Engineer: The target is a MoaD/ThiS family protein from a Chloroflexota bacterium.

Target sequence: MEAQTMMVNVRLSADMANILGKPRLTVPLEQDATVADLITILREQHPALQQNLNHVVPIISGHHASPTQQLSAGQEVALLRPIAGG

Starting nanobody, numbered sequentially: QVQLQESGGGLVQPGGSLRLSCAASGSTSGILNRGWYRQVPGKERELVATISNSGRKRFADSARGRFTISRGNAKNTVYLQMNNLKPEDTAVYYCWSLYDSIYFGETWGQGTQVTVSS

Predicted complex (target, then binder):
């Protein structure tokens, strides 16, 4: 059985959304892909975001997602900037 | 913090092979995906290959079929086996790691020169 592709939705923080000109992406991933895999693929597919992606907090269903957490088809992953006091 | 050190670069004739190594030291418990990028002067770094925590491998189109990536678990070392090298593979090769800290971060090695000369 060949690996199947699943589609995951990404909500970008304002800085990344401005760079790409859109607030959201749909990313094809292999089955069993993790949050870390998503970040790696985004860096590959969108080199202009590489520095922004160095400082993100992934949120799934309102919770901080573990980097090793596996993703499911149709999930939304929000990539937010770390919380700052200002 | 995590430090990465590449080795194995050098001069090789077209069609030849090289094996690059990347040793990680320091606070290695947060290391996630590992990989290799390369950079030709005047151009952006480009992905060559990655390996995930679970061992899933990805390759740039230019590397697929010629390069393999592997991991030595006990030594925190990642390897890039490069076969059938071509002049266009000439670049500085950088080891890369994604890691878990307060937020996602990355770290880079100092780079090792690979030169493929006819």
């Amino acid at each position: 059985m060949e690996a199947q592709t699943m589609m995951v939705n990404v909500r970008l923080s304002a800085d990344m959304a401005n760079i790409l000109g859109k607030p959201r992406l749909t990313v094809p991933l292999e089955q069993d892909a993790t949050v870390a895999d998503l970040i790696t693929i985004l860096r590959e597919q969108h080199p202009a975001l590489q520095q922004n992606l160095n400082h993100v907090v992934p949120i799934i269903s309102g919770h901080h997602a573990s980097p090793t957490q596996q993703l499911s088809a149709g999930q939304e992953v929000a990539l937010l900037r770390p919380i700052a006091g200002g | 913090q995590v430090q990465l050190q590449e080795s194995g670069g050098g001069l090789v004739q077209p069609g030849g092979s090289l094996r690059l190594s990347c040793a990680a030291s320091g606070s290695t418990s947060g290391i996630l995906n590992r990989g290799w990028y390369r950079q030709v002067p005047g151009k952006e770094r480009e992905l060559v290959a990655t390996i995930s925590n679970s061992g899933r491998k990805r390759f740039a189109d230019s590397a697929r079929g010629r390069f393999t990536i592997s991991r030595g678990n006990a030594k925190n070392t990642v390897y890039l086996q490069m076969n059938n090298l071509k002049p266009e593979d000439t670049a500085v090769y950088y080891c890369w790691s994604l890691y878990d800290s307060i937020y996602f971060g990355e770290t880079w090695g100092q780079g090792t020169q690979v030169t493929v000369s006819s």

Analyst: Every structure and outcome here is a computed prediction, with no binding measurements behind it.

Engineer: What's the likely effect of L32->D in the binder's CDR1?

Analyst: Likely a large loss in binding. L32 rests against the target's A36 and P67, and with aspartate there is no reliable docked structure. A charge is probably costly against these nonpolar residues.

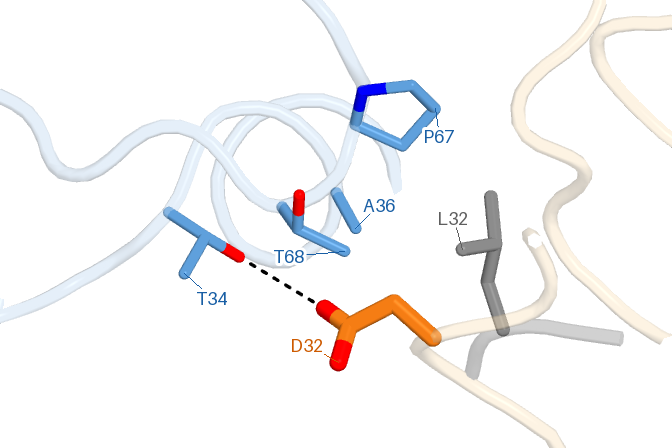
L32->D near the target's A36 and P67, with the old side chain gray, the new one orange and target residues blue. Each close-up shows one of several predicted models, with close polar atoms joined by dashes; the text counts only contacts that most of the models share.

Engineer: Is the predicted effect of L98->Y, in CDR3, positive, negative or null?

Analyst: Strongly negative. L98 makes hydrophobic contact with A36 and I39 on a target helix. The variant's placement is uncertain, perhaps because a bulky ring fits poorly there.

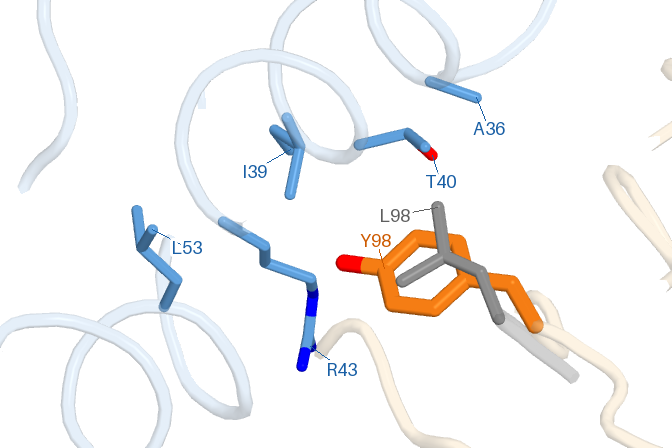
L98->Y with the target's A36, I39 and T40.

Engineer: Does N33->P, in CDR1, bring stronger predicted binding than the current lead's?

Analyst: No, it weakens sharply. N33 touches the target's A36 and hydrogen-bonds to D37 and T40. Proline cannot donate hydrogen bonds and restricts the backbone, which may explain why no convincing complex emerges.

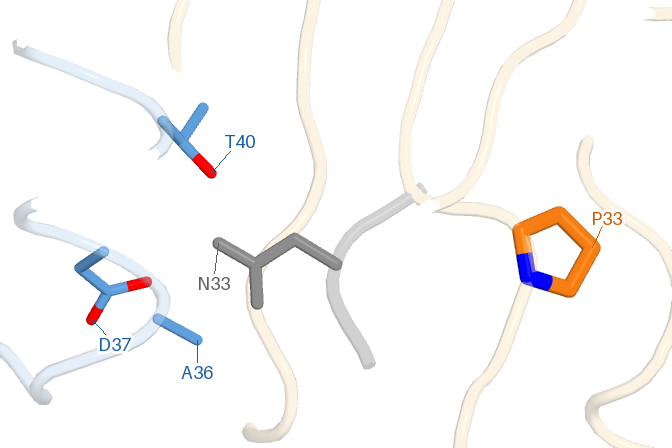
N33->P laid onto the earlier design's pose, near the target's A36, D37 and T40.

Engineer: Tell me whether the L32->F variant is expected to lose or gain affinity.

Analyst: It is expected to lose a great deal. Phenylalanine keeps the hydrophobic character that leucine offers the target's A36 and P67, yet it docks unreliably, as aspartate does. Size and shape seem to matter along with polarity.

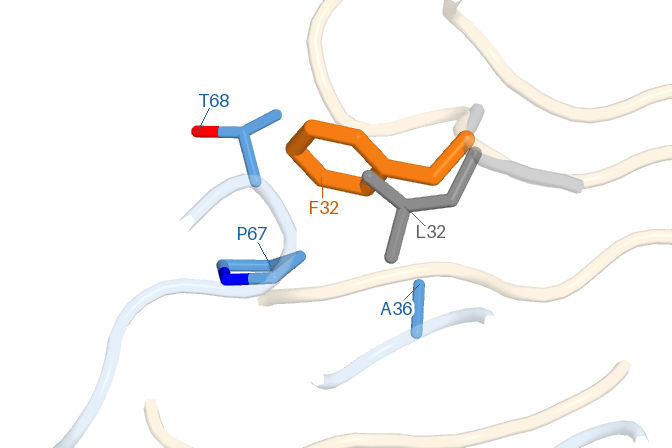
L32->F beside the target's A36, P67 and T68.

Engineer: How does N53->D, in CDR2, stack up against the current lead?

Analyst: Roughly level in predicted binding. The binder's N53 only grazes the target's T68, and aspartate finds no lasting partner. Elsewhere, the binder's Y37 gains a hydrogen bond to the target's R43, without evident benefit. The starting design remains the current lead.

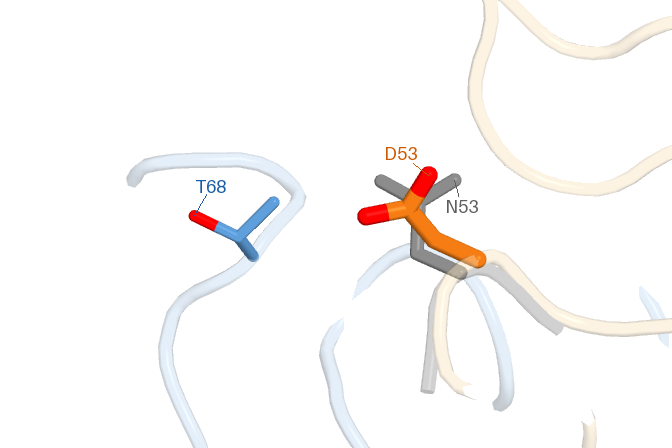
N53->D near the target's T68.

Engineer: What's the likely effect of L98->I?

Analyst: Likely a loss in binding, though less severe than with tyrosine. Isoleucine matches leucine's size but branches closer to the backbone, and the variant has no dependable binding position. The target's A36 and I39 appear to prefer leucine's particular shape.

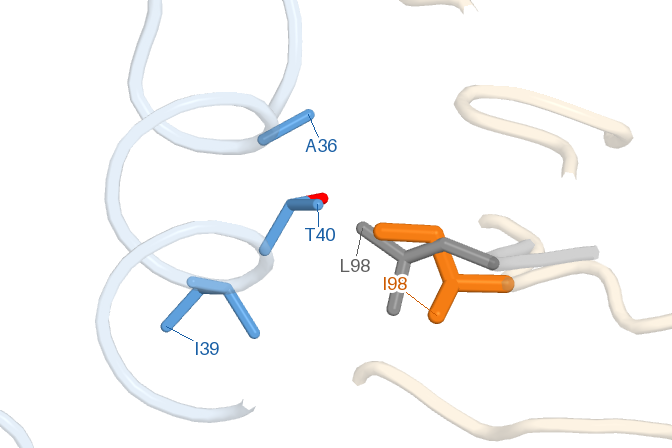
L98->I with the target's A36, I39 and T40.

Engineer: Is the modelled effect of N33->Y on affinity positive, negative or null?

Analyst: Negative, by a wide margin, and the docking is again uncertain. Tyrosine can hydrogen-bond, but its hydroxyl lies much farther out than asparagine's amide. Like proline, it probably cannot reproduce the bonds to the target's D37 and T40.

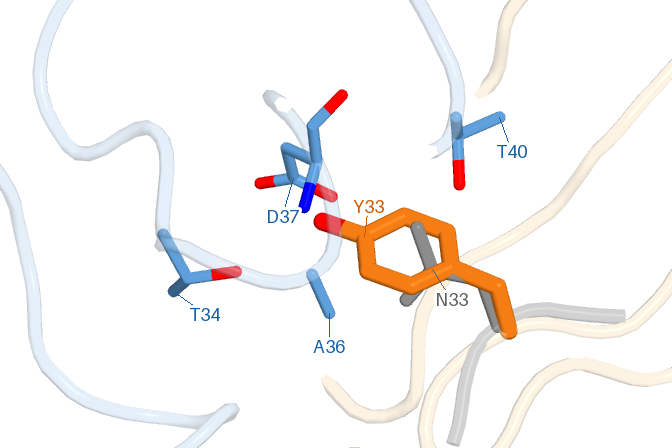
N33->Y laid onto the earlier design's pose, near the target's A36, D37 and T40.

Engineer: Does D100->T, in CDR3, strengthen predicted binding?

Analyst: No, it about matches the current lead. Both side chains lean on the target's P67, so the negative charge seems to matter little here. The substitution is not kept.

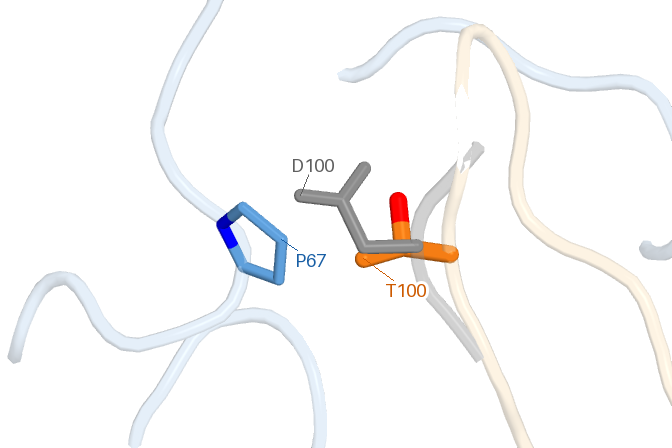
D100->T beside the target's P67.

Engineer: Does the D100->Y variant lose or gain predicted affinity?

Analyst: It gains substantially and becomes the current lead. Tyrosine meets the same target residue, P67, while the binder's T50 loses touch with the target's T40 and the binder's E106 loses its hydrogen bond to the target's N54. Those changes don't explain the gain. Aromatic rings often stack well against proline, so a better contact with P67 is plausible.

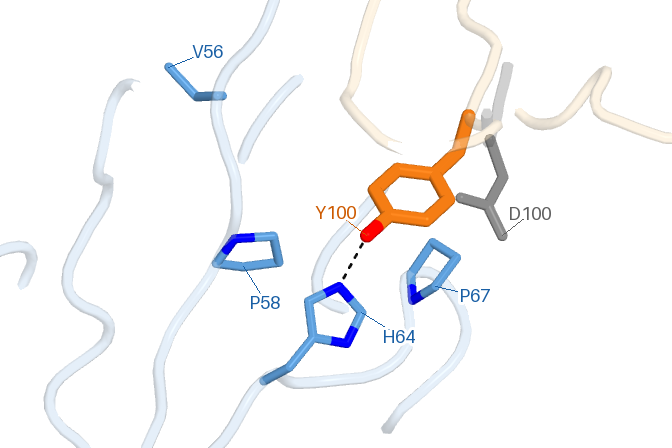
D100->Y among the target's V56, P58, H64 and P67.

Engineer: How does G105->I, in CDR3, compare with the current lead?

Analyst: Far behind in predicted binding. G105 just brushes the target's R43 and N54, and with isoleucine the complex cannot be placed with confidence. A branched hydrophobic side chain may suit these polar surroundings poorly.

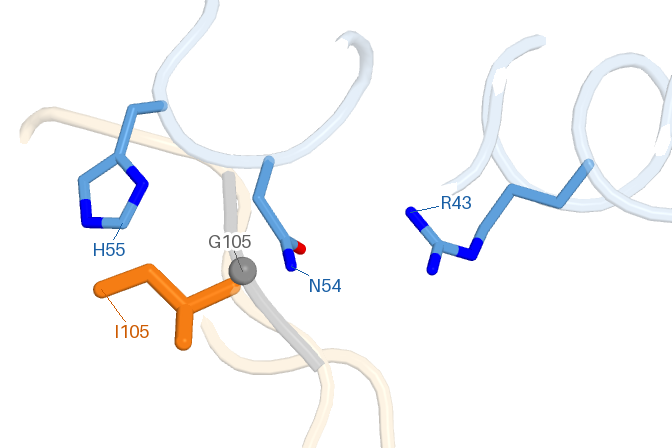
G105->I near the target's R43, N54 and H55.

Engineer: What's the likely effect of E106->T, also in CDR3?

Analyst: Likely a large loss in binding. Glutamate forms a salt bridge with the target's R43, whereas threonine touches that arginine without pairing with its charge. Threonine does hydrogen-bond to the target's N54, and the binder's T50 regains the target's T40, but these apparently cannot replace the salt bridge.

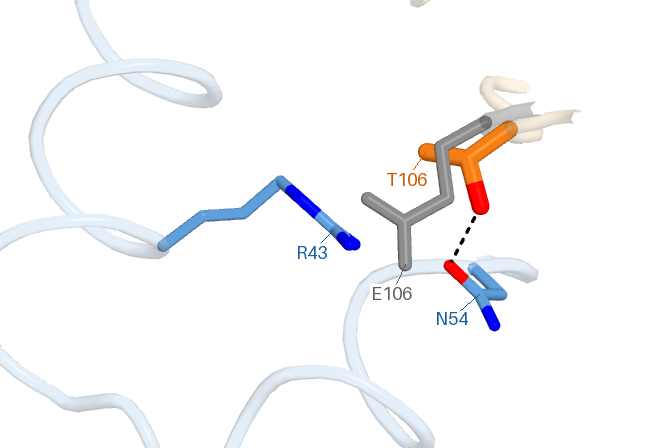
E106->T with the target's R43 and N54.

Engineer: Is the computed effect of Y100->L on affinity positive, negative or null?

Analyst: Strongly negative. Y100 lies against the target's P67, while the leucine variant gives no trustworthy arrangement. Hydrophobicity alone looks insufficient, which points to the flat ring as the useful feature.

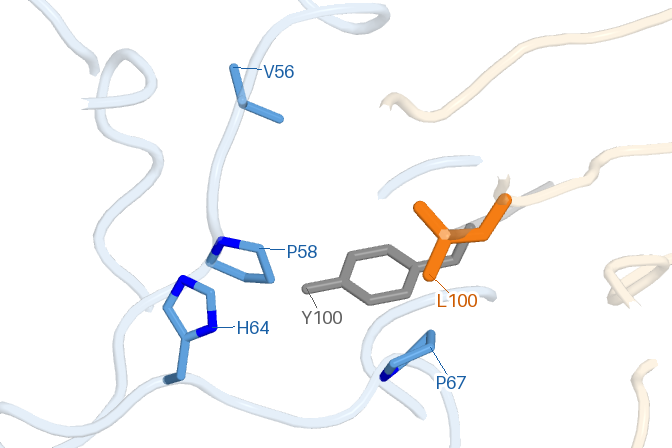
Y100->L among the target's V56, P58, H64 and P67.

Engineer: Does W96->T, in CDR3, bring stronger predicted binding?

Analyst: No, binding is predicted to weaken. Tryptophan covers the target's T40, and threonine keeps no consistent contact with the target. It is probably too short to reach the helix.

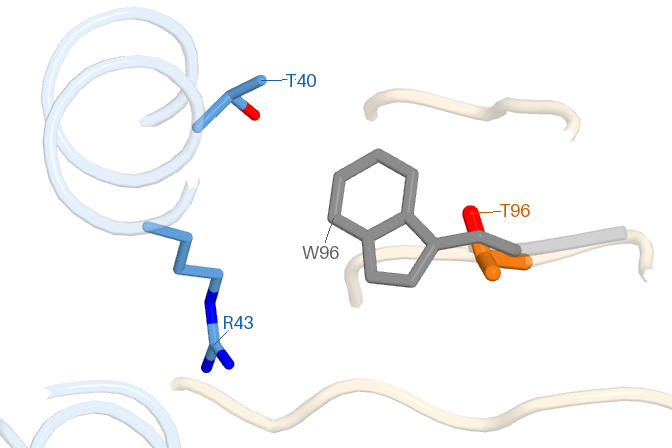
W96->T near the target's T40 and R43.

Engineer: Is the N53->S variant expected to lose or gain affinity?

Analyst: Neither, to any clear degree. Serine gives up asparagine's faint contact with the target's T68, as aspartate does, suggesting that this contact contributes little. The current lead keeps N53.

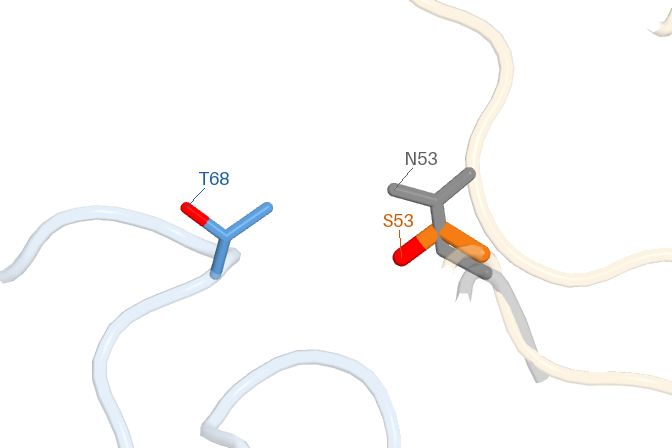
N53->S near the target's T68.

Engineer: How does G105->D stack up against the current lead?

Analyst: Ahead in predicted binding, so it joins Y100 in the current lead. Where glycine only skims the target's R43 and N54, aspartate nestles against the target's H55 and hydrogen-bonds to it. Taken with the isoleucine result, this suggests there is room for a side chain that can pair with the histidine.

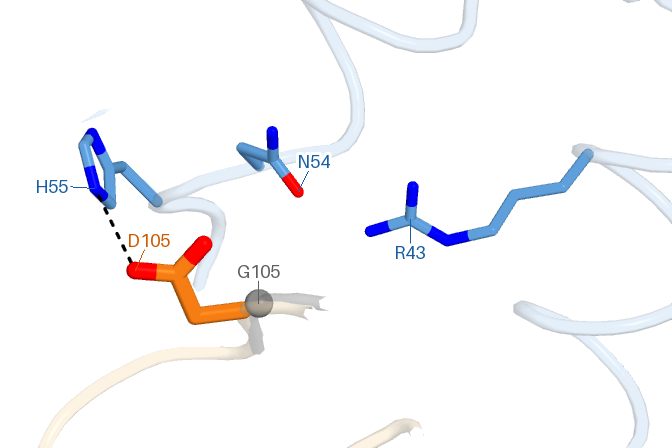
G105->D with the target's R43, N54 and H55.

Engineer: What's the likely effect of Y100->R?

Analyst: Likely a large loss in binding. In the current lead, Y100 spans the target's P58 and P67, but arginine retains only P67. The binder's F104 also loses its side-chain contact and backbone hydrogen bond with the target's V56, while the binder's Y103 picks up the target's V57 and P82. The tyrosine ring may therefore help hold the neighboring part of CDR3 in place.

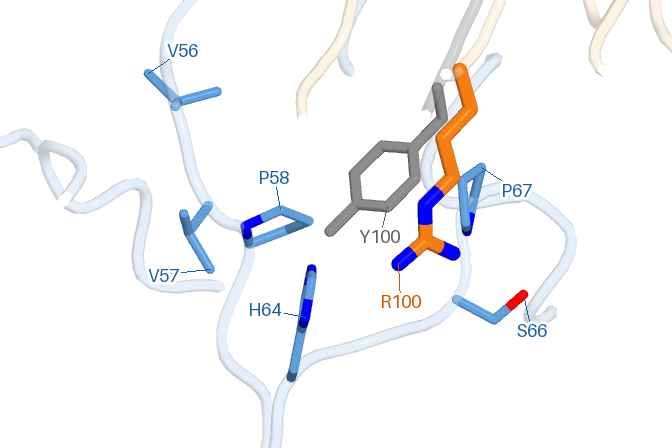
Y100->R among the target's V56, P58, H64 and P67.

Engineer: Which design comes out best overall?

Analyst: The one carrying D100->Y + G105->D. It is predicted to bind far better than the starting nanobody, and its interface is modelled with confidence.

Final sequence: QVQLQESGGGLVQPGGSLRLSCAASGSTSGILNRGWYRQVPGKERELVATISNSGRKRFADSARGRFTISRGNAKNTVYLQMNNLKPEDTAVYYCWSLYYSIYFDETWGQGTQVTVSS

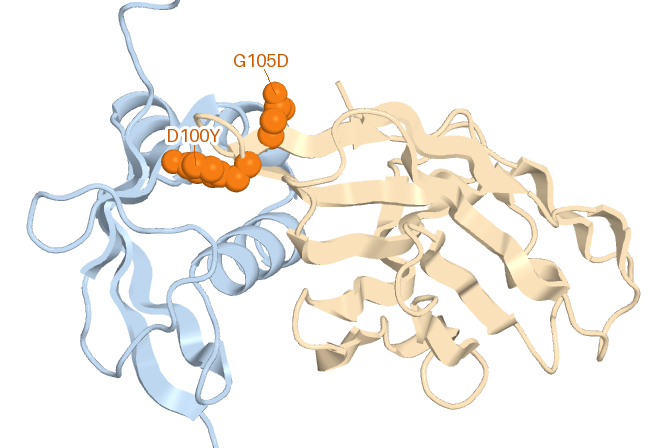
The final complex, with the target pale blue, the binder pale orange and the side chains changed by D100->Y + G105->D as orange spheres.

Engineer: What does this target want from a binder?

Analyst: The predictions favor closely fitted nonpolar side chains with well-placed polar partners around them. On the binder, that means leucine at 32 against the target's A36 and P67, leucine at 98 against A36 and I39, tryptophan at 96 over T40, and tyrosine at 100 across P58 and P67. The favored polar residues are asparagine at 33 for the target's D37 and T40, aspartate at 105 for H55, and glutamate at 106 for R43.

The binder's F104 sits in a hydrophobic patch that includes the target's V35, I39, V56 and P58, and its backbone bonds to H55 and V56. The binder's R56 and R58 form salt bridges with the target's E30 and E44, respectively. No variant changes these binder residues, so their importance is inferred from structure alone.

Binder position 53 tolerates the small polar replacements tried. Elsewhere, the predictions argue against charging or enlarging L32, reshaping L98, disrupting N33's hydrogen bonds, shrinking W96, placing a branched hydrophobic residue at 105, or giving up either the ring at 100 or the negative charge at 106.